Scientist: The target is the FlgN protein from Marinospirillum: MSTNSTQAFKDLLLVAIGNLKKLLQVVEQEYQLLQTGASDAEELEALTEKKNQLLQQIEVDVDQRKEFLKTQDLNPDMDGLESFFASLPEANAAALRKGWNQLISLLEKIHQQNNINGRLINRALQHFDVLLNAMQETQGKVRVYHPSGGAGDLNIPRNLGKA

The starting design is an 86-residue minibinder: MTEEEKEARLAELDEEGGKLFPRIVFSEPGTPEVKEATRRAIEILLEMLDLDPEVAQDMLRSERQFPVILQNSVRELNDRFFNGRR

A model of the two together, with the target as the first chain:
């Protein structure tokens, strides 16, 4: 209930919000890669590694918030969080609720962008599968179709291995 | 066609295809530009298939790997934070 507990939670919120802003930027960069289609594998690997590092850090942020609630003798859930806010002076609680609402808004934006990216990626994979099927039909072979990216049956006649 | 001519032609087709396939698969279908790019990409695939079927298939699989990596990344983010959100 002291200024110390208000400041401690605020600091946790600021770190978490910062990490979510970085994750949103990464998901938006992923969208740009999908739009241009010109990225090389190293750019893609670097972006994916950064996303994974941020996901790990955000899990740490969640754990730190839960541990904070436990130090206040509160449940590490939304009921505990609401009780923590209710224990504070009204101005302090209002400021922390504003930060919490910003955190939730960032999560919603990340979710929306991630779903957009997923739809574009699924369309790209479907298009490749259509092109692969067309190539195999030109060869006159029966195919085993695998829409999720595994190997298909590519029974193409081999005429020359060593020219 | 000599082996050197075949190799040179495969390199030309691979270069042109590498510019076209991402535009086709990541762009909105149905525009005249995407329809023409798709037609040209099929021509490239068919010519590469005639010259060397294994190279043609390897090129297509290579171009596919980027969306697969991204699909896994999108799925993992949803699984960690949004699917079955508590």
């Amino acid at each position: 209930m002291s200024t110390n507990s208000t400041q401690a939670f605020k600091d946790l919120l600021l770190v978490a919000i910062g990490n979510l802003k970085k994750l949103l930027q990464v998901v938006e960069q992923e969208y740009q890669l999908l739009q241009t289609g010109a990225s090389d594998a190293e750019e893609l690997e670097a972006l994916t590694e950064k996303k994974n590092q941020l996901l790990q850090q955000i899990e740490v942020d969640v754990d730190q918030r839960k541990e904070f609630l436990k130090t206040q003798d509160l449940n590490p859930d939304m009921d505990g969080l609401e009780s923590f806010f209710a224990s504070l002076p009204e101005a302090n609680a209002a400021a922390l609720r504003k930060g919490w609402n910003q955190l939730i808004s960032l999560l919603e934006k990340i979710h929306q962008q991630n779903n957009i990216n997923g739809r574009l990626i699924n369309r790209a994979l479907q298009h490749f599968d259509v092109l692969l099927n067309a190539m195999q039909e030109t060869q006159g072979k029966v195919r085993v179709y695998h829409p999720s990216g595994g190997a298909g049956d590519l029974n193409i006649p081999r005429n020359l291995g060593k020219a | 066609m000599t082996e050197e001519e075949k190799e040179a032609r495969l390199a030309e087709l691979d270069e042109e295809g590498g510019k076209l396939f991402p535009r086709i698969v990541f762009s909105e279908p149905g525009t005249p530009e995407v329809k023409e790019a798709t037609r040209r990409a099929i021509e490239i695939l068919l010519e590469m298939l005639d010259l060397d079927p294994e190279v043609a298939q390897d090129m297509l699989r290579s171009e596919r790997q980027f969306p697969v990596i991204l699909q896994n990344s999108v799925r993992e983010l949803n699984d960690r934070f949004f699917n079955g959100r508590r």

Where does it sit?

Colleague: Its three helices meet a largely helical surface. Helix 3 runs across the target's Leu55, Asn114, Ile121 and Phe128, while helices 1 and 2 reach the target's Ala124 and Leu131, respectively. All structures and effects here are computed, not measured.

Scientist: What does Q71L+F82D do?

Colleague: It is predicted to impair binding. In helix 3, Gln71 hydrogen-bonds to target Asn122, and Phe82 rests against target His111. The variant gives up both the amide and the ring and cannot be placed reliably.

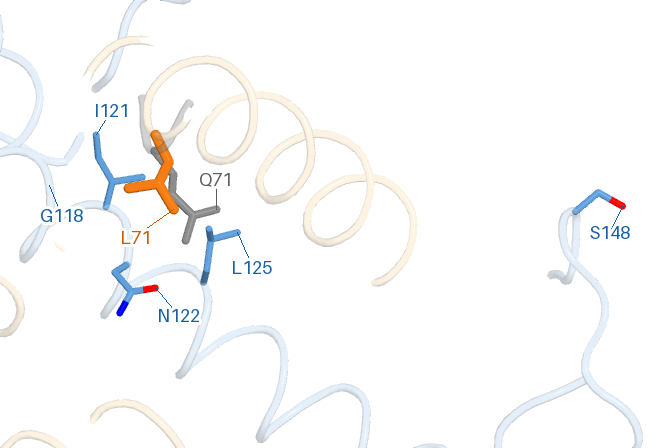
Q71L near target Ile121, Asn122 and Leu125, with the old side chain gray, the new one orange and target residues blue. Here and below, any dashes link polar atoms that lie close in one sampled model; a bond that most other predictions lack is treated as absent in the text.

Scientist: And I24V+L46F?

Colleague: This pair is predicted to improve binding and becomes the template, the design that further substitutions build on. Either residue at 24 only grazes target His127, and Phe46 touches target Thr138 less than leucine does. Binder Phe26 gains target Ala38, but the contacts offer little explanation.

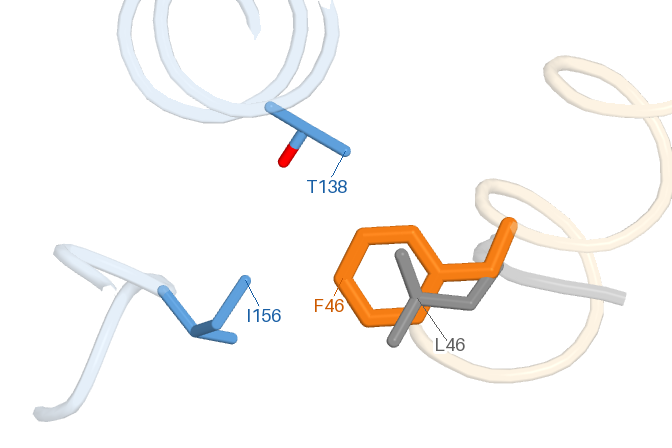
L46F beside target Thr138 and Ile156.

Scientist: What about L49F+P53K+L60F+V68I?

Colleague: Predicted binding is greatly impaired. Phe60 keeps leucine's partners, and positions 53 and 68 stay peripheral. Target Gln139 loses its packing with position 49 and its hydrogen bond from binder Gln57, so the added bulk may disturb the fit.

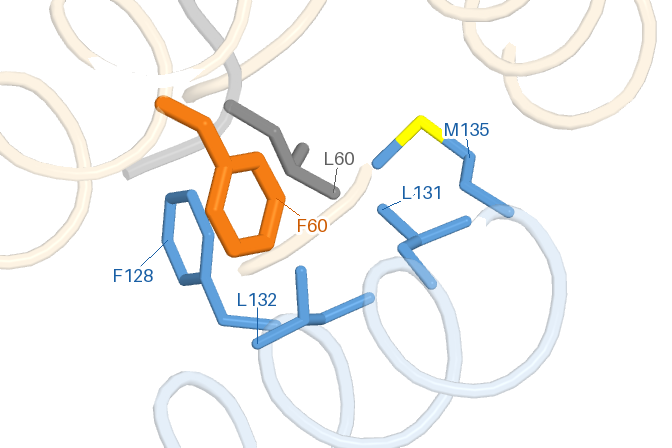
L60F among target Phe128, Leu131, Leu132 and Met135.

Scientist: How does R23L+R61S+E63Y+R64S fare?

Colleague: It is predicted to impair binding severely, leaving no dependable placement. In the template, Glu63 and Arg64 lie against target Phe128, and Arg64 forms a salt bridge with target Asp129. Serine lacks that reach and charge, which may contribute.

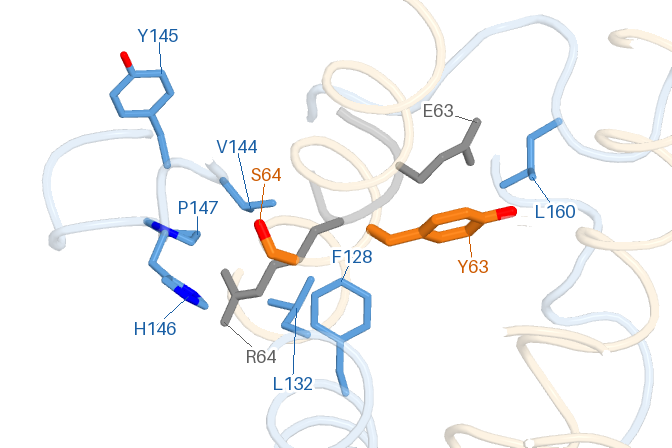
E63Y+R64S near target Phe128 and Leu132.

Scientist: What happens with F26I+A56L?

Colleague: A large impairment is predicted, and the binder's position becomes uncertain. Phe26 in helix 1 spans target Leu34, Ala38, Ile121 and Ala124, which isoleucine may be unable to cover. Leucine also adds bulk where Ala56 skims target Met135.

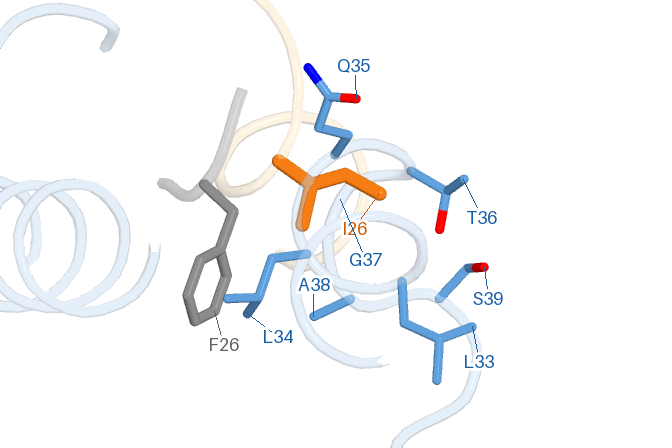
F26I overlaid on the earlier pose, near target Leu34, Gly37 and Ala38.

Scientist: And P22E alone?

Colleague: It is predicted to impair binding sharply. Pro22 only brushes target Gly37 and Ala38, yet the variant has no trustworthy pose. Proline may shape helix 1, or a charge may be unwelcome there.

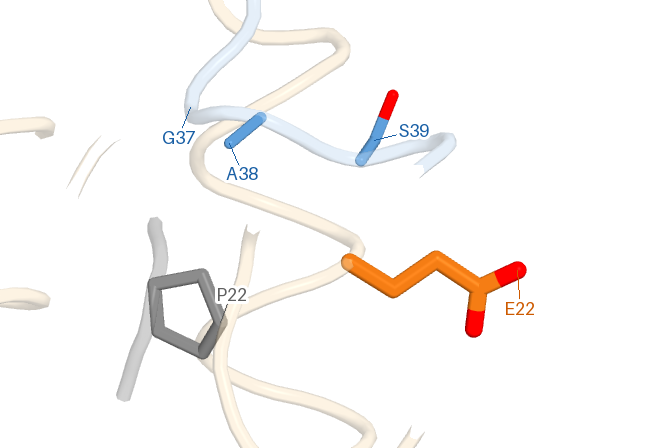
P22E overlaid on the earlier pose, beside target Gly37, Ala38 and Ser39.

Scientist: What does L60F+R86K give?

Colleague: Binding is predicted to be impaired. Phe60 meets the same hydrophobic patch as leucine, and the terminal residue loses only a faint touch on target Met78. These contacts don't explain the decline.

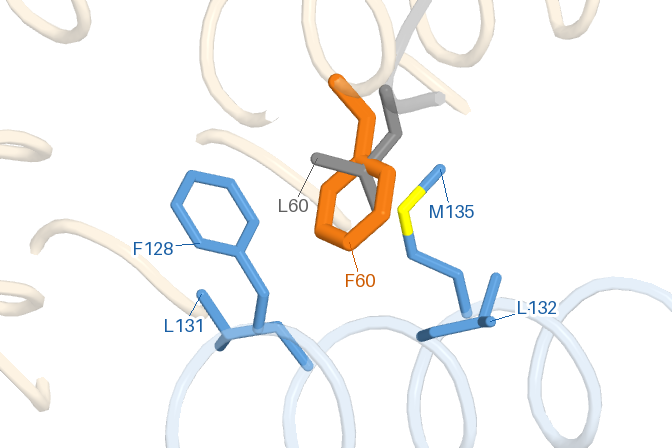
L60F against target Phe128, Leu131, Leu132 and Met135.

Scientist: How about L49P+L60V?

Colleague: That is predicted to impair binding greatly, with no reliable complex. Both template leucines touch target Met135. Valine shortens one, while proline at the other could distort helix 2.

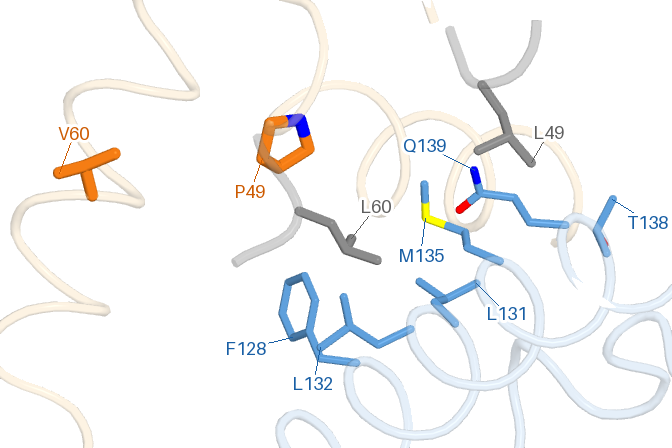
L49P+L60V overlaid on the earlier pose, near target Phe128, Met135 and Gln139.

Scientist: And Q57L+F66Y+P67V+F81L?

Colleague: Together they are predicted to improve binding, and all four enter the template. Leu57 trades a hydrogen bond to target Gln139 for hydrophobic contact with target Met135, and Tyr66 adds a hydrogen bond to the backbone of target Ala41. Val67 keeps proline's partners and may suit helix 3 better. Leu81 retains target Leu55 but loses Ile58. No single substitution can be credited.

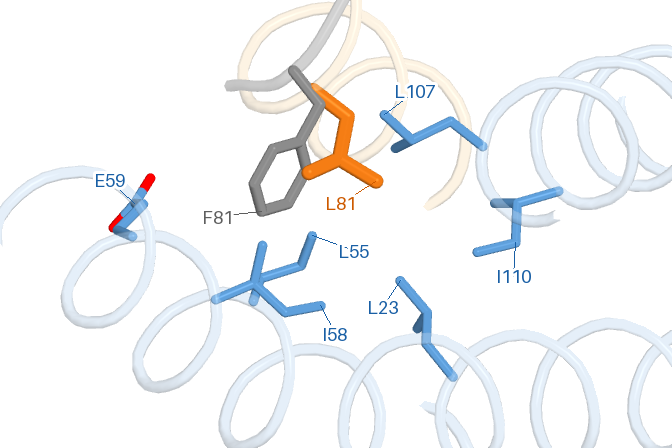
F81L near target Leu55, Ile58 and Glu59.

Scientist: What does A41S do?

Colleague: It is predicted to improve binding greatly and joins the template. Ala41 in helix 2 has no lasting target contact, whereas serine lightly touches target His127 and Leu131. The binder shifts: its Phe21 gains target Ala124, its Val24 settles against target His127, and its Val25 leaves target His127 and Phe128 for Leu120. The benefit may come from this reseating of helix 1.

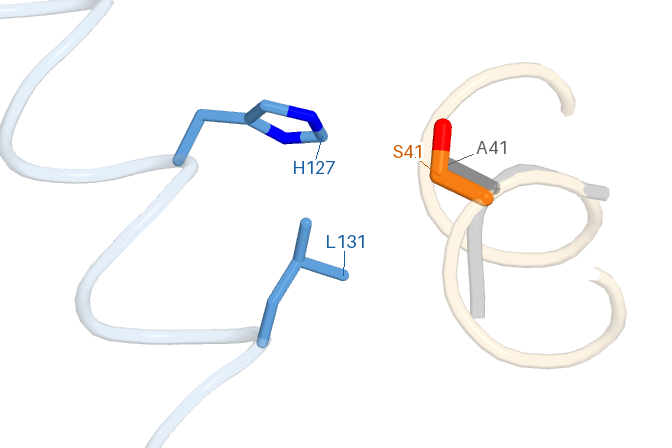
A41S near target His127 and Leu131, with the old binder overlaid on the new pose.

Scientist: What about L60M+S62N+Q65E+V74A?

Colleague: The prediction is strongly impaired binding. Met60 adds target Met135, and positions 62 and 65 stay off the interface. Ala74 loses valine's packing against target Asn114 and Ile121, and the pose moves, so helix 3 may have lost a support.

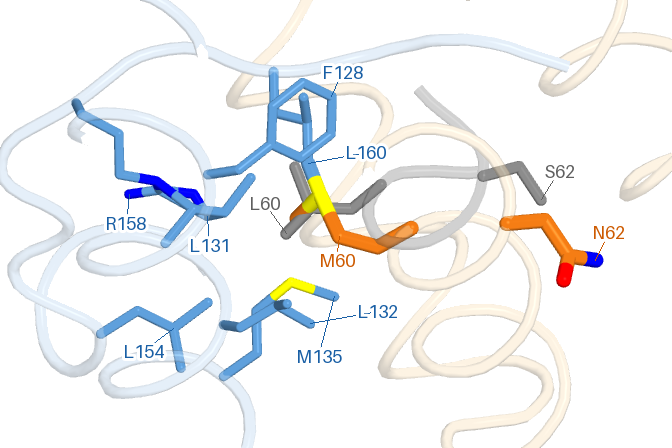
L60M+S62N with target Phe128, Leu131, Leu132 and Met135.

Scientist: And V24Q+F26I?

Colleague: This variant is predicted to impair binding heavily. Gln24 gains a hydrogen bond to target His127, and Ile26 a backbone one to target Arg123, but the ring's contacts with target Tyr31, Leu34 and Leu120 disappear. Both variants containing F26I suggest that the ring matters, though neither isolates it.

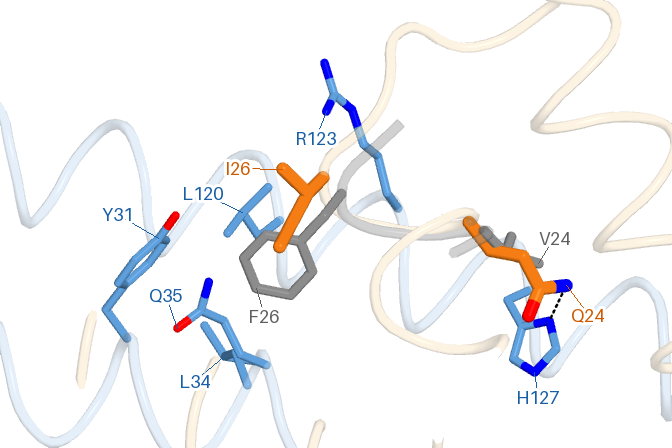
V24Q+F26I near target Tyr31, Leu34, Leu120 and His127.

Scientist: How does L49G+Q71L+V74A+L77F come out?

Colleague: Predicted binding is much impaired. Gly49 nearly lets go of target Met135, Leu71 cannot keep the hydrogen bond to target Asn122, and Ala74 loses target Ile121. Phe77 exchanges target Lys51 for Val27. The losses along helices 2 and 3 plausibly add up.

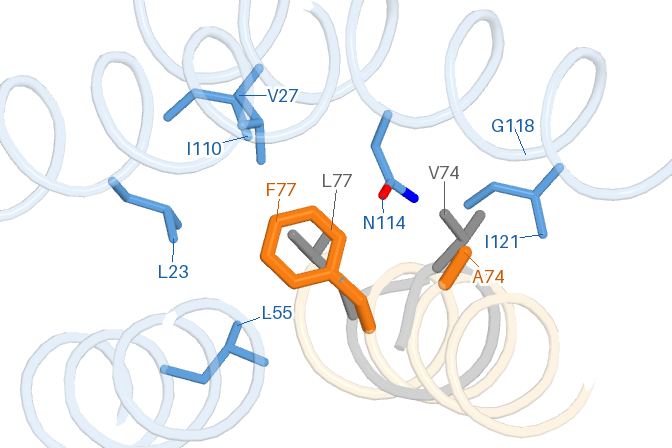
V74A+L77F near target Val27, Leu55, Asn114 and Ile121.

Scientist: And L60V+E63G+Y66F+L81F?

Colleague: Binding is predicted to be essentially unchanged, so the template stays. Val60 and Gly63 withdraw from target Phe128, while Phe66 adds target Leu33 and Phe81 adds target Ile58 and Glu59. Gains and losses may cancel.

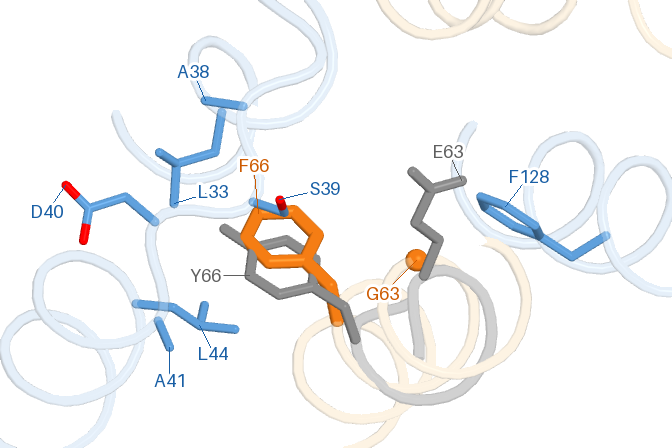
E63G+Y66F with target Leu33, Ser39, Leu44 and Phe128.

Scientist: What happens with F21N?

Colleague: On its own, it is predicted to impair binding greatly. Phe21 in helix 1 bridges target Leu34, Ala124 and Phe128. Asparagine instead hydrogen-bonds to target His127, apparently a poor exchange for covering that nonpolar surface.

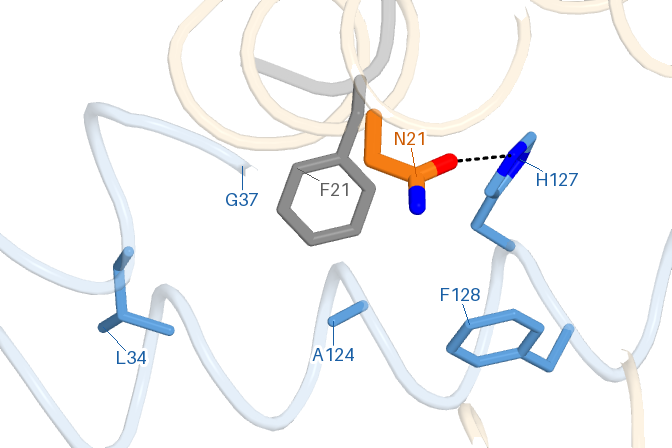
F21N among target Leu34, Ala124, His127 and Phe128.

Scientist: What about S41P+E63S+V68P+S73E?

Colleague: Severely impaired binding is predicted, with a shifted pose. Ser73 hydrogen-bonds to target Glu30 and Lys51; glutamate bonds to target Thr48 instead and brings like charge near Glu30. Ser63 still meets target Phe128, but both prolines lose light contacts and could bend their helices.

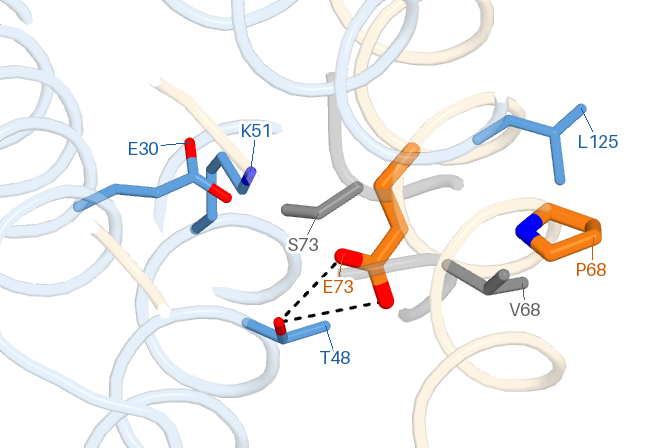
V68P+S73E near target Glu30, Thr48, Lys51 and Leu125.

Scientist: And L45M+L57F+L60N+Q65N?

Colleague: These are predicted to impair binding by a wide margin. Met45 and Phe57 broaden their contacts, and position 65 remains unengaged. Asn60, however, abandons target Phe128, Leu131 and Leu132 for Met135, suggesting that a polar amide suits this patch poorly.

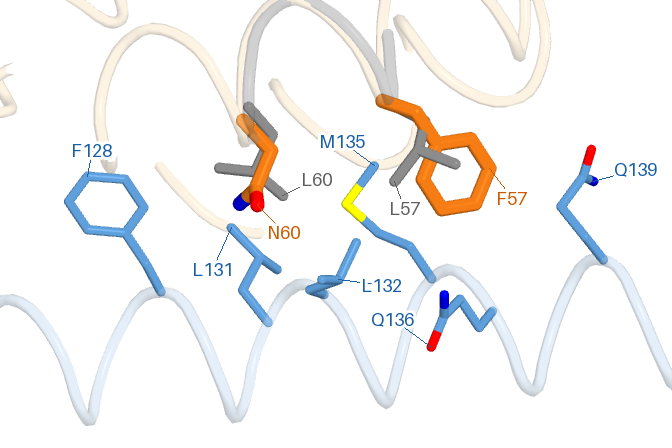
L57F+L60N near target Phe128, Leu132 and Met135, with the old binder overlaid on the new pose.

Scientist: Which design is best overall?

Colleague: The one carrying I24V+A41S+L46F+Q57L+F66Y+P67V+F81L, which is predicted to improve binding greatly over the start and has a confidently modelled interface. Its sequence is: MTEEEKEARLAELDEEGGKLFPRVVFSEPGTPEVKEATRRSIEILFEMLDLDPEVALDMLRSERQYVVILQNSVRELNDRLFNGRR

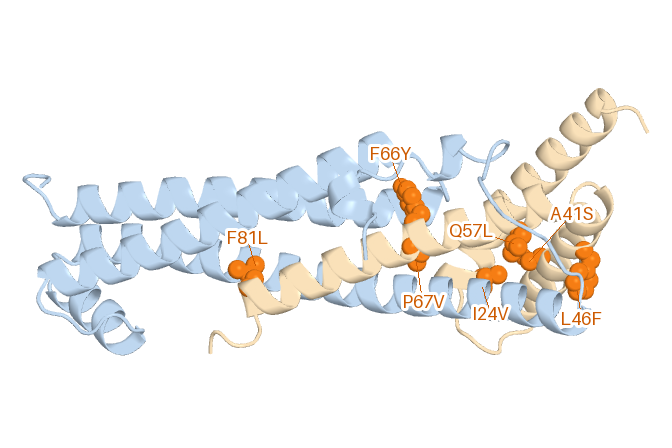
The final complex, with the target pale blue, the binder pale orange and side chains that differ from the start as orange spheres.

Scientist: So what does this target want from a binder?

Colleague: The predictions favor aromatic rings at binder positions 21 and 26, around target Leu34, and serine over alanine at 41. They favor aliphatic side chains at 45, 49, 57 and 60 along the target's Phe128 to Met135 stretch, and at 67, 70, 74 and 77 farther along helix 3. Polar links accompany that core: binder Arg64 to target Asp129, binder Gln71 to target Asn122, and binder Ser73 to target Glu30 and Lys51.

They disfavor asparagine at 21 and glutamate at 22. With less certainty, because the substitutions come in groups, they also argue against losing the ring at 26, shrinking 49 or 74, phenylalanine or asparagine at 60, negative charge at 73, and new prolines within helices.